# Designing a minibinder against an Aeromonas DUF3850 protein

The surface covered by this binder combined a short helix, several strands and neighbouring loops, with aromatic side chains lying between charged ones. It belonged to a DUF3850 domain-containing protein from Aeromonas, possibly just one domain of it. All structures and binding outcomes here were computed, and none was measured.

Target sequence: MIHELKIAPCYFSAVESGEKTFEIRDNRDRGFQKGDLVVLKEYDRKVPIESFRFTGKQITKVITYVTNYEQQPGFVVFAMADPDQISKEHAV

Starting binder, 83 residues: GEEDEDDYPTDDEREAIQHLFLTGNLGDEAPLRKIRPRNARRLVNVLRRAARQETNPKLKAELRALLRMARRAQRAVERVAAQ

Co-folded model of the target and the binder:
């Protein structure tokens, strides 16, 4: 499954550098699972909405771990990594 | 609403939490005020259970590091809320 998520520019930069390897999201309705793809789309809320808040930058990660214990409302935490070599060559 | 509780973090709460985890700066009270103590506590609970259950040593260590940060954030959130 592929999840498209908004991410603020400073966190986007941290994901790009490898500094940020975990995401903390609400667990409302997504069903994040290990092996899913996440497309993190850079989204700048400081720009007026009529100027397109999406910067055009995005990065795709694979979910390598999910806290999915007892579906109580609140948070899910998932780990993410580069898809194996996909970013260097054509993905399958 | 009368019986409705906000069972999920708001966008502001999620962004404040991500800010605290990225910067490690628990002295900035503005983000702390955006986070309700119950949601800080829920995050600690999620990470504590995850770290206890994980058997992979590297992943367990990473989860324990996130848990340490979450506990610090919870204490800071509770401190600010008590003011």
């Amino acid at each position: 499954m592929i999840h498209e998520l908004k991410i603020a520019p400073c966190y986007f930069s941290a994901v790009e550098s490898g500094e940020k390897t975990f995401e903390i999201r609400d667990n409302r309705d997504r069903g994040f699972q290990k092996g899913d793809l996440v497309v993190l789309k850079e989204y700048d809320r400081k720009v007026p909405i009529e100027s397109f808040r999406f910067t055009g930058k995005q990065i795709t990660k694979v979910i390598t771990y999910v806290t999915n214990y007892e579906q109580q409302p609140g948070f899910v935490v998932f780990a993410m990594a580069d898809p194996d070599q996909i970013s260097k060559e054509h993905a399958v | 609403g009368e019986e409705d509780e906000d069972d999920y973090p708001t966008d502001d709460e999620r962004e404040a939490i991500q800010h605290l985890f990225l910067t490690g700066n628990l002295g900035d009270e503005a983000p702390l005020r955006k986070i309700r103590p119950r949601n800080a506590r829920r995050l600690v609970n999620v990470l504590r259970r995850a770290a206890r259950q994980e058997t992979n040593p590297k992943l367990k260590a990473e989860l324990r590091a996130l848990l340490r940060m979450a506990r610090r954030a919870q204490r800071a959130v509770e401190r600010v809320a008590a003011q």

The binder's opening loop lay along target Pro73 and Gly74, and its helix 1 ran past Tyr11 and Ile24. Helix 3 crossed target Phe75, Val77 and Tyr69, while helix 4 covered Phe22 and Tyr65. Each step mutated the best design so far, called the reference, and was compared with it.

Step 1. Y8E+N39V+Q53E ranked far worse. Binder Tyr8 had rested against target Asn27, Arg28 and Pro73, with Asn39 on Phe75 and Gln53 on Tyr69. Glutamate lacks tyrosine's broad ring, a plausible loss, but the variant could not be placed reliably.

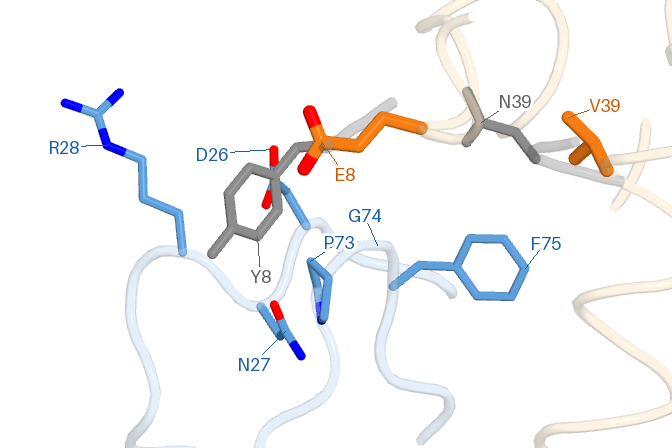
Y8E and N39V near target Arg28, Pro73 and Phe75, with old side chains gray, new ones orange and target residues blue. Dashes in these pictures mark polar contacts in a single prediction; the text follows the consensus of the predictions, so the two can differ.

Step 2. Q18M+L22A+R42L was a poorer predicted binder. Binder Gln18 and Leu22 had covered target Tyr11, Leu22 also reached Cys10, and Arg42 grazed Pro73 and Phe75. Alanine may have left the helix underfilled, though the binding geometry was uncertain.

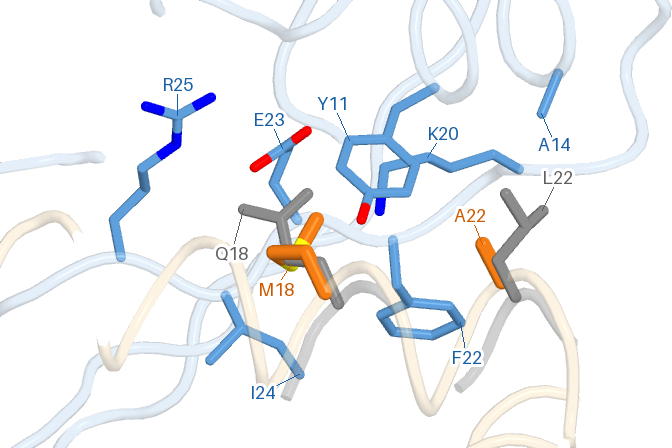
Q18M and L22A beside target Tyr11, Ala14 and Ile24.

Step 3. E54R+E62N+L63I was less likely to bind, by the model. Binder Glu62 and Leu63 had leaned on target Phe22, Leu63 also met Tyr65, and Glu54 skimmed Tyr65. Asparagine and isoleucine both suit helices less well than the residues they replaced, but no dependable complex emerged to test that explanation.

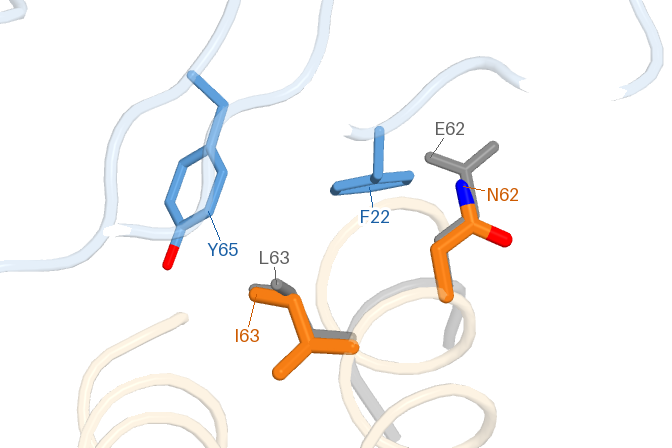
L63I and E62N beside target Phe22 and Tyr65.

Step 4. R49A+Q53R+N56D ranked worse. Binder Arg49 and Gln53 had both lain against target Tyr69, while Asn56 had no regular partner. Alanine probably offered the ring too little surface, although the variant's position was unresolved.

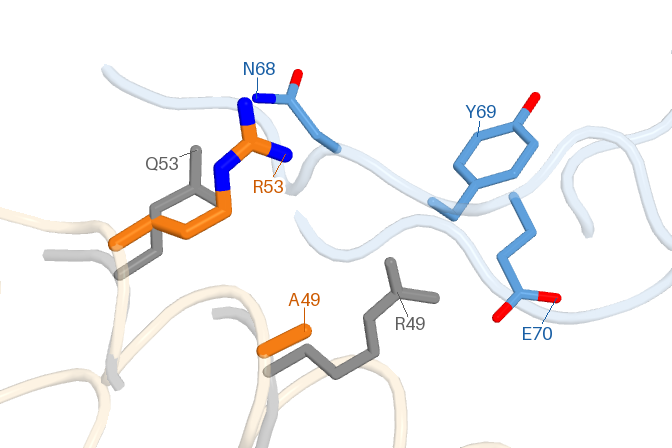
Q53R and R49A near target Tyr69 and Glu70.

Step 5. N25D+R38K+V46L was a better predicted binder and became the reference. Binder positions 25 and 38 made no lasting target contact before or after. On helix 3, Val46 had touched target Thr67, and the longer Leu46 reached Phe75 too. That extra nonpolar contact was a likely contributor, though it was not tested alone.

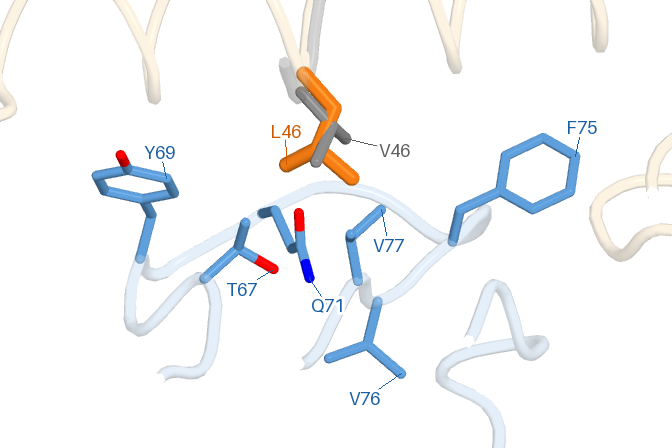
V46L near target Thr67 and Phe75.

Step 6. Y8G+P9L+F21M gave a poorer predicted binder. Binder Gly8 only brushed target Asp26 and Arg28, where Tyr8 had covered Arg28 and Pro73. Leu9 kept Phe75 but lost proline's contacts with Asp26 and Gly74, and Met21 gave up Ile24. Removing two aromatic rings and a rigid proline probably loosened the fit.

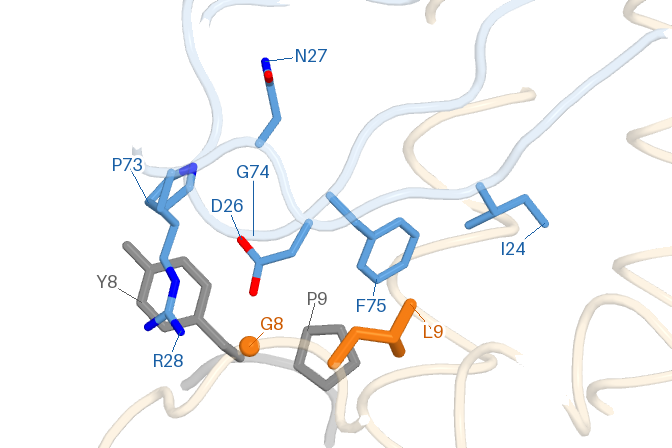
P9L and Y8G near target Asp26, Arg28, Pro73 and Phe75.

Step 7. R42Y alone ranked far worse. On binder helix 3, Arg42 had just reached target Pro73, whereas tyrosine settled against Gly74 and Phe75. Binder Gln53 lost target Tyr69, but the contacts did not explain so large a drop.

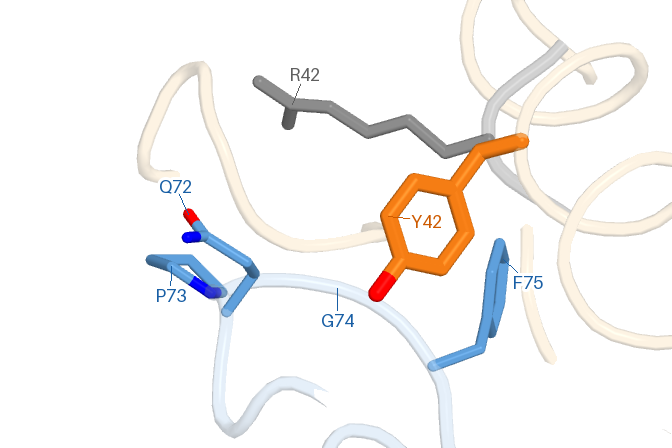
R42Y beside target Pro73, Gly74 and Phe75.

Step 8. With Q53M+E62Q+L66P, binding was far less likely, by the model. Binder Gln53 had touched target Tyr69, and Glu62 and Leu66 had covered Phe22. Proline interrupts a helix's backbone hydrogen bonds and may have distorted helix 4, but no trustworthy arrangement was found.

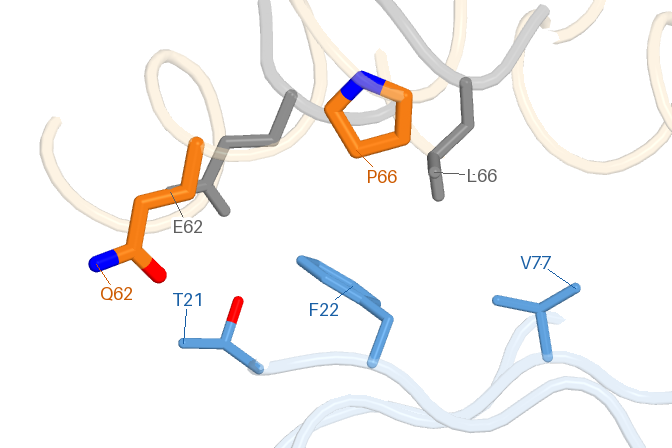
E62Q and L66P near target Phe22.

Step 9. R14E+L22Y+A50M ranked worse. Binder Arg14 had formed a salt bridge with target Asp26. Glu14 bridged to Arg30 instead and bonded to the Asp26 backbone, but put like charges close together. Tyr22 spread from target Tyr11 onto Cys10 and Ala14, while position 50 traded Tyr69 for Tyr65 and Thr67. Repulsion, or contacts lost by binder Glu15, Leu46 and Gln53, may have outweighed the gains.

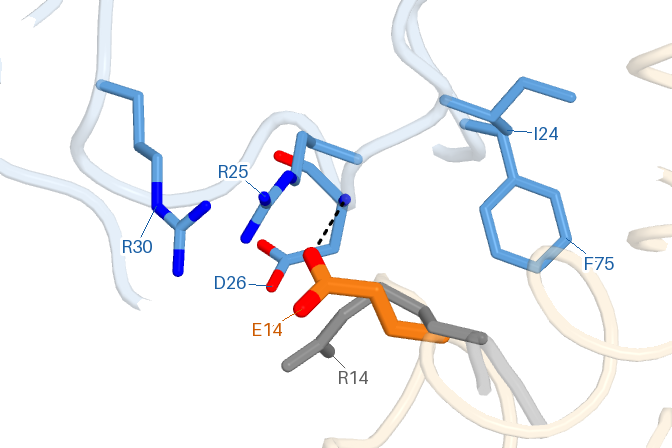
R14E among target Arg25, Asp26 and Arg30.

Step 10. Q18K+R42K+E62M was a far poorer predicted binder. Binder Gln18 had touched target Tyr11 and hydrogen-bonded to Lys20, Arg42 had grazed Pro73, and Glu62 had met Phe22. A lysine facing Lys20 could be repelled, though the variant had no convincing placement.

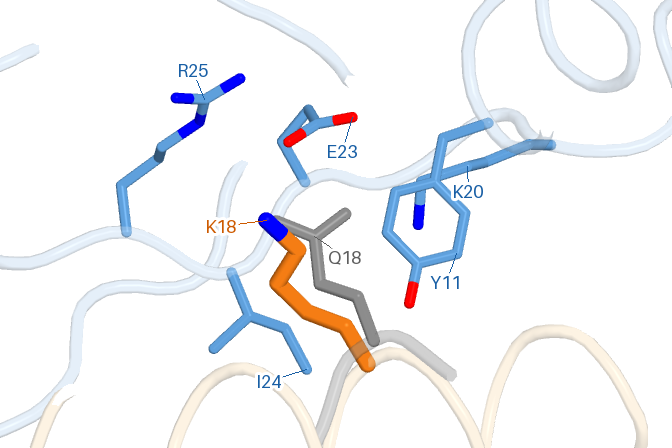
Q18K near target Tyr11 and Lys20.

Step 11. Q53Y ranked about the same, so the reference stayed. Binder Gln53 had rested on target Tyr69, which the new ring only skimmed. That contact apparently mattered little.

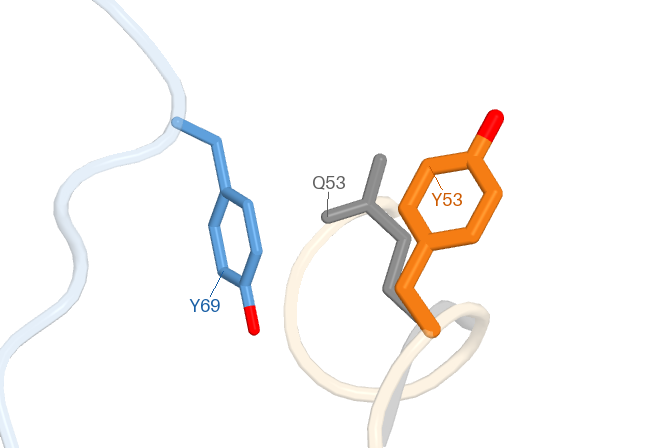
Q53Y beside target Tyr69.

Step 12. L59Y made binding far less likely, by the model. On binder helix 4, Leu59 had sat against target Tyr65, and tyrosine exchanged that contact for a hydrogen bond to Thr64. The site seemed to favor compact nonpolar packing over a longer side chain with a polar tip.

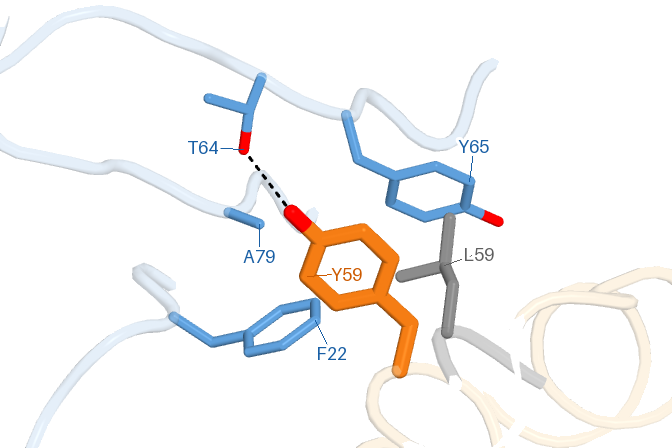
L59Y near target Thr64 and Tyr65.

Step 13. R14Q+N39Q+R42Y ranked better and became the reference. Binder Gln14 gave up the salt bridge to target Asp26 but bonded to its backbone, without glutamate's negative charge. Gln39 touched Phe75 more lightly than Asn39 had. Tyr42, replacing an arginine that scarcely met Pro73, lay along Gln72 through Phe75 and hydrogen-bonded to Asn27 and the Gln72 backbone. Since R42Y alone had fared badly, the gain depended on one or both companions, perhaps because Gln39 left room for the ring.

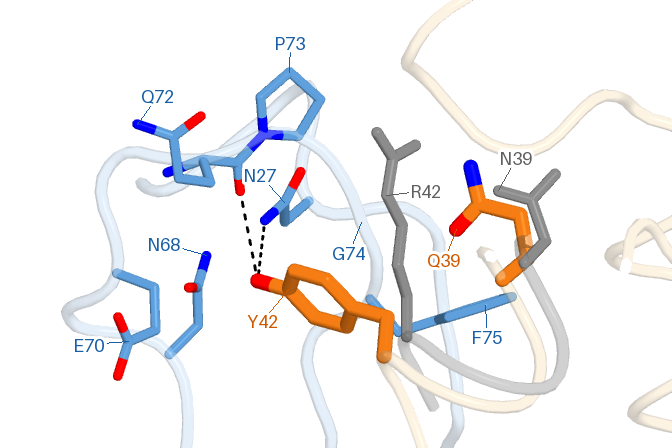
R42Y and N39Q near target Asn27, Gln72, Gly74 and Phe75.

Step 14. E3Y+Q14N+L63M produced a far poorer predicted binder. Binder position 3 gained contacts with target Gln72 and Pro73, and Met63 kept leucine's partners, Phe22 and Tyr65. Asn14, one carbon shorter than glutamine, lost the bond to the Asp26 backbone, and binder Gln18 lost its bond to the Ile24 backbone. Those losses offered a plausible explanation.

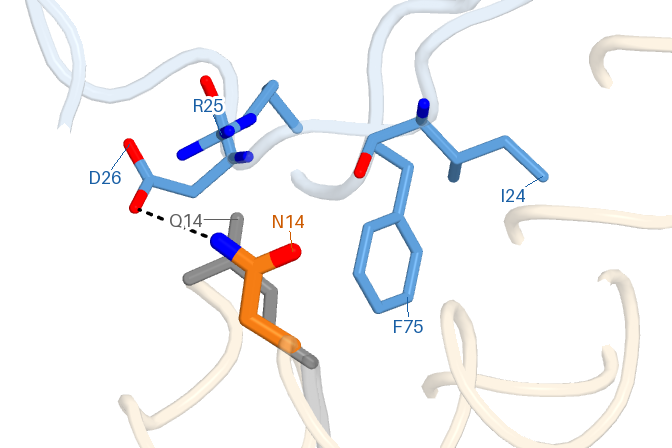
Q14N near target Ile24, Arg25 and Asp26.

Step 15. L47Q+R49W+L63E ranked far worse. Binder Leu47 had covered target Val77, Arg49 had paired with Glu70, and Leu63 had met Phe22 and Tyr65. The variant could not be positioned with certainty, but it made two nonpolar contact residues polar and removed a salt-bridging charge.

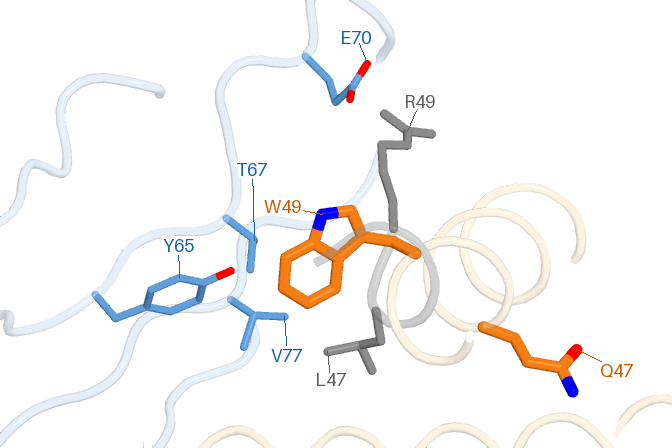
R49W and L47Q laid onto the earlier design's pose, near target Glu70 and Val77.

Step 16. I17L+Q18K+E54L was far less likely to bind, by the model. Binder Ile17 had touched target Ile24 and Phe75, Glu54 had brushed Tyr65, and Gln18 had bonded to Glu23 and the Ile24 backbone. Lysine cannot reproduce an amide's mix of hydrogen-bond donor and acceptor, though no reliable structure showed whether that was the cause.

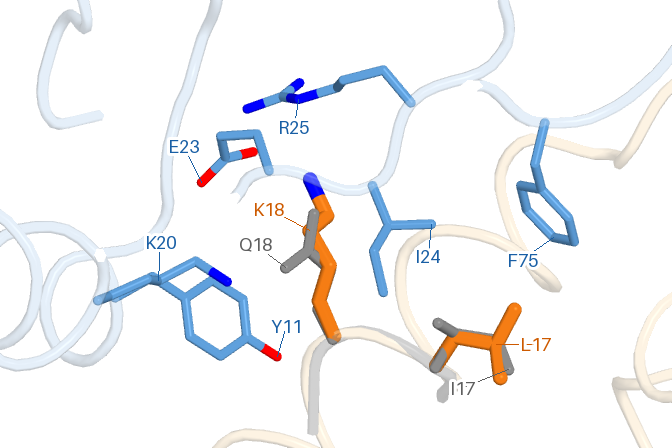
Q18K and I17L near target Glu23, Ile24 and Phe75.

Step 17. E5R+F21L+L47Y was a far poorer predicted binder. Binder Glu5 had paired with target Arg28, Phe21 had covered Ile24, and Leu47 had met Val77. Charge reversal or crowding at Val77 could have been responsible, but the modelled complex was too uncertain to tell.

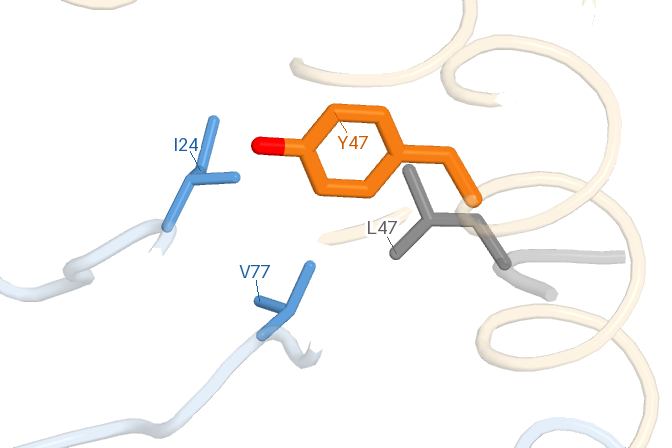
L47Y near target Ile24 and Val77.

Step 18. F21H+L22E+R49K ranked far worse. Binder His21 still touched target Ile24, while Glu22 kept Tyr11, lost Cys10 and formed a salt bridge with Lys20. Lys49 dropped the bridge to Glu70, and binder Gln18 lost Tyr11 and the Ile24 backbone. The new charge pairing apparently could not compensate for these losses and a more polar helix face.

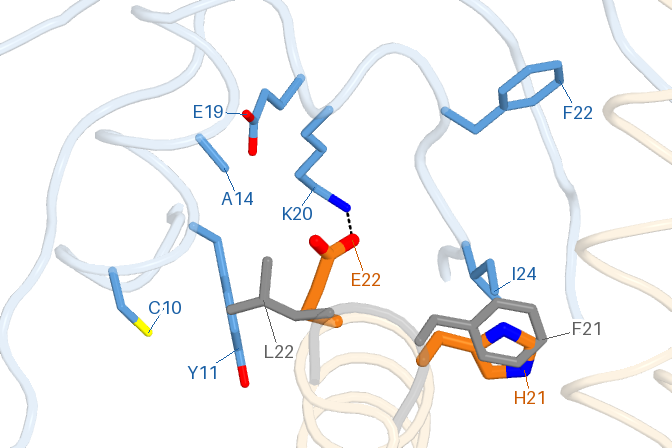
L22E and F21H near target Cys10, Tyr11, Lys20 and Ile24.

Step 19. E3T was a better predicted binder and became the reference. In the binder's opening loop, Glu3 had no consistent target partner, and threonine only grazed target Pro73. So light a contact did not readily explain the gain.

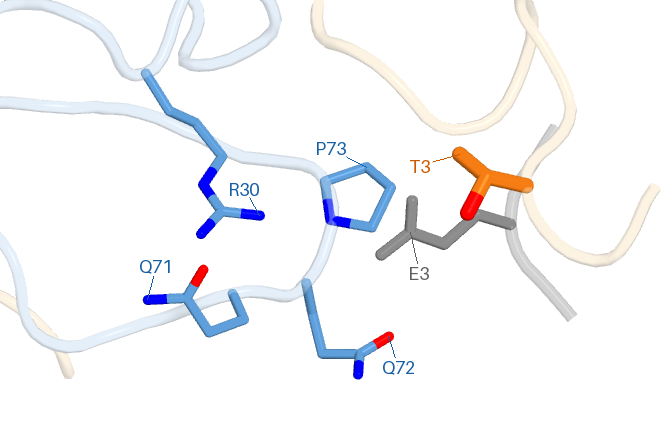
E3T near target Gln72 and Pro73.

The design from step 19 was the best overall and ranked far better than the start, with a confidently predicted interface. It carried E3T+R14Q+N25D+R38K+N39Q+R42Y+V46L.

Final binder: GETDEDDYPTDDEQEAIQHLFLTGDLGDEAPLRKIRPKQARYLVNLLRRAARQETNPKLKAELRALLRMARRAQRAVERVAAQ

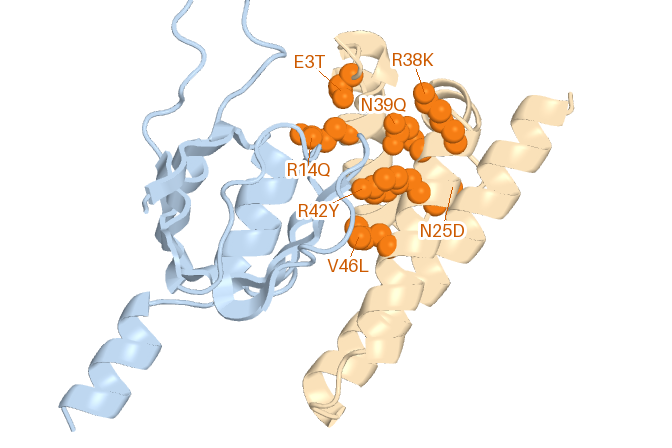
The final complex, with the target pale blue, the binder pale orange and side chains that differ from the start as orange spheres.

## What the predictions favored

The predictions favored a nonpolar centre, with binder Ile17, Phe21, Leu43 and Leu47 over target Ile24, Phe75 and Val77. Around it, binder Leu22 covered target Cys10 and Tyr11, Leu46 met Thr67 and Tyr69, and Leu59, Leu63 and Leu66 covered Phe22 and Tyr65. Binder Tyr8 and Pro9 supplied rings to fit the loops around target Arg28 and Pro73.

The preferred polar residues were glutamines at binder positions 14 and 18, long enough to reach the backbone of target Asp26 and Ile24. Binder Glu5 and Arg49 complemented target Arg28 and Glu70. Threonine was favored over glutamate at binder position 3, and Tyr42 only in the design that also carried Gln14 and Gln39.

The predictions argued against tyrosine at binder position 59. Less directly, because these mutations came in groups, they also discouraged proline within helix 4, lysine at 18, a shorter or acidic residue at 14, and polar replacements for the interface leucines.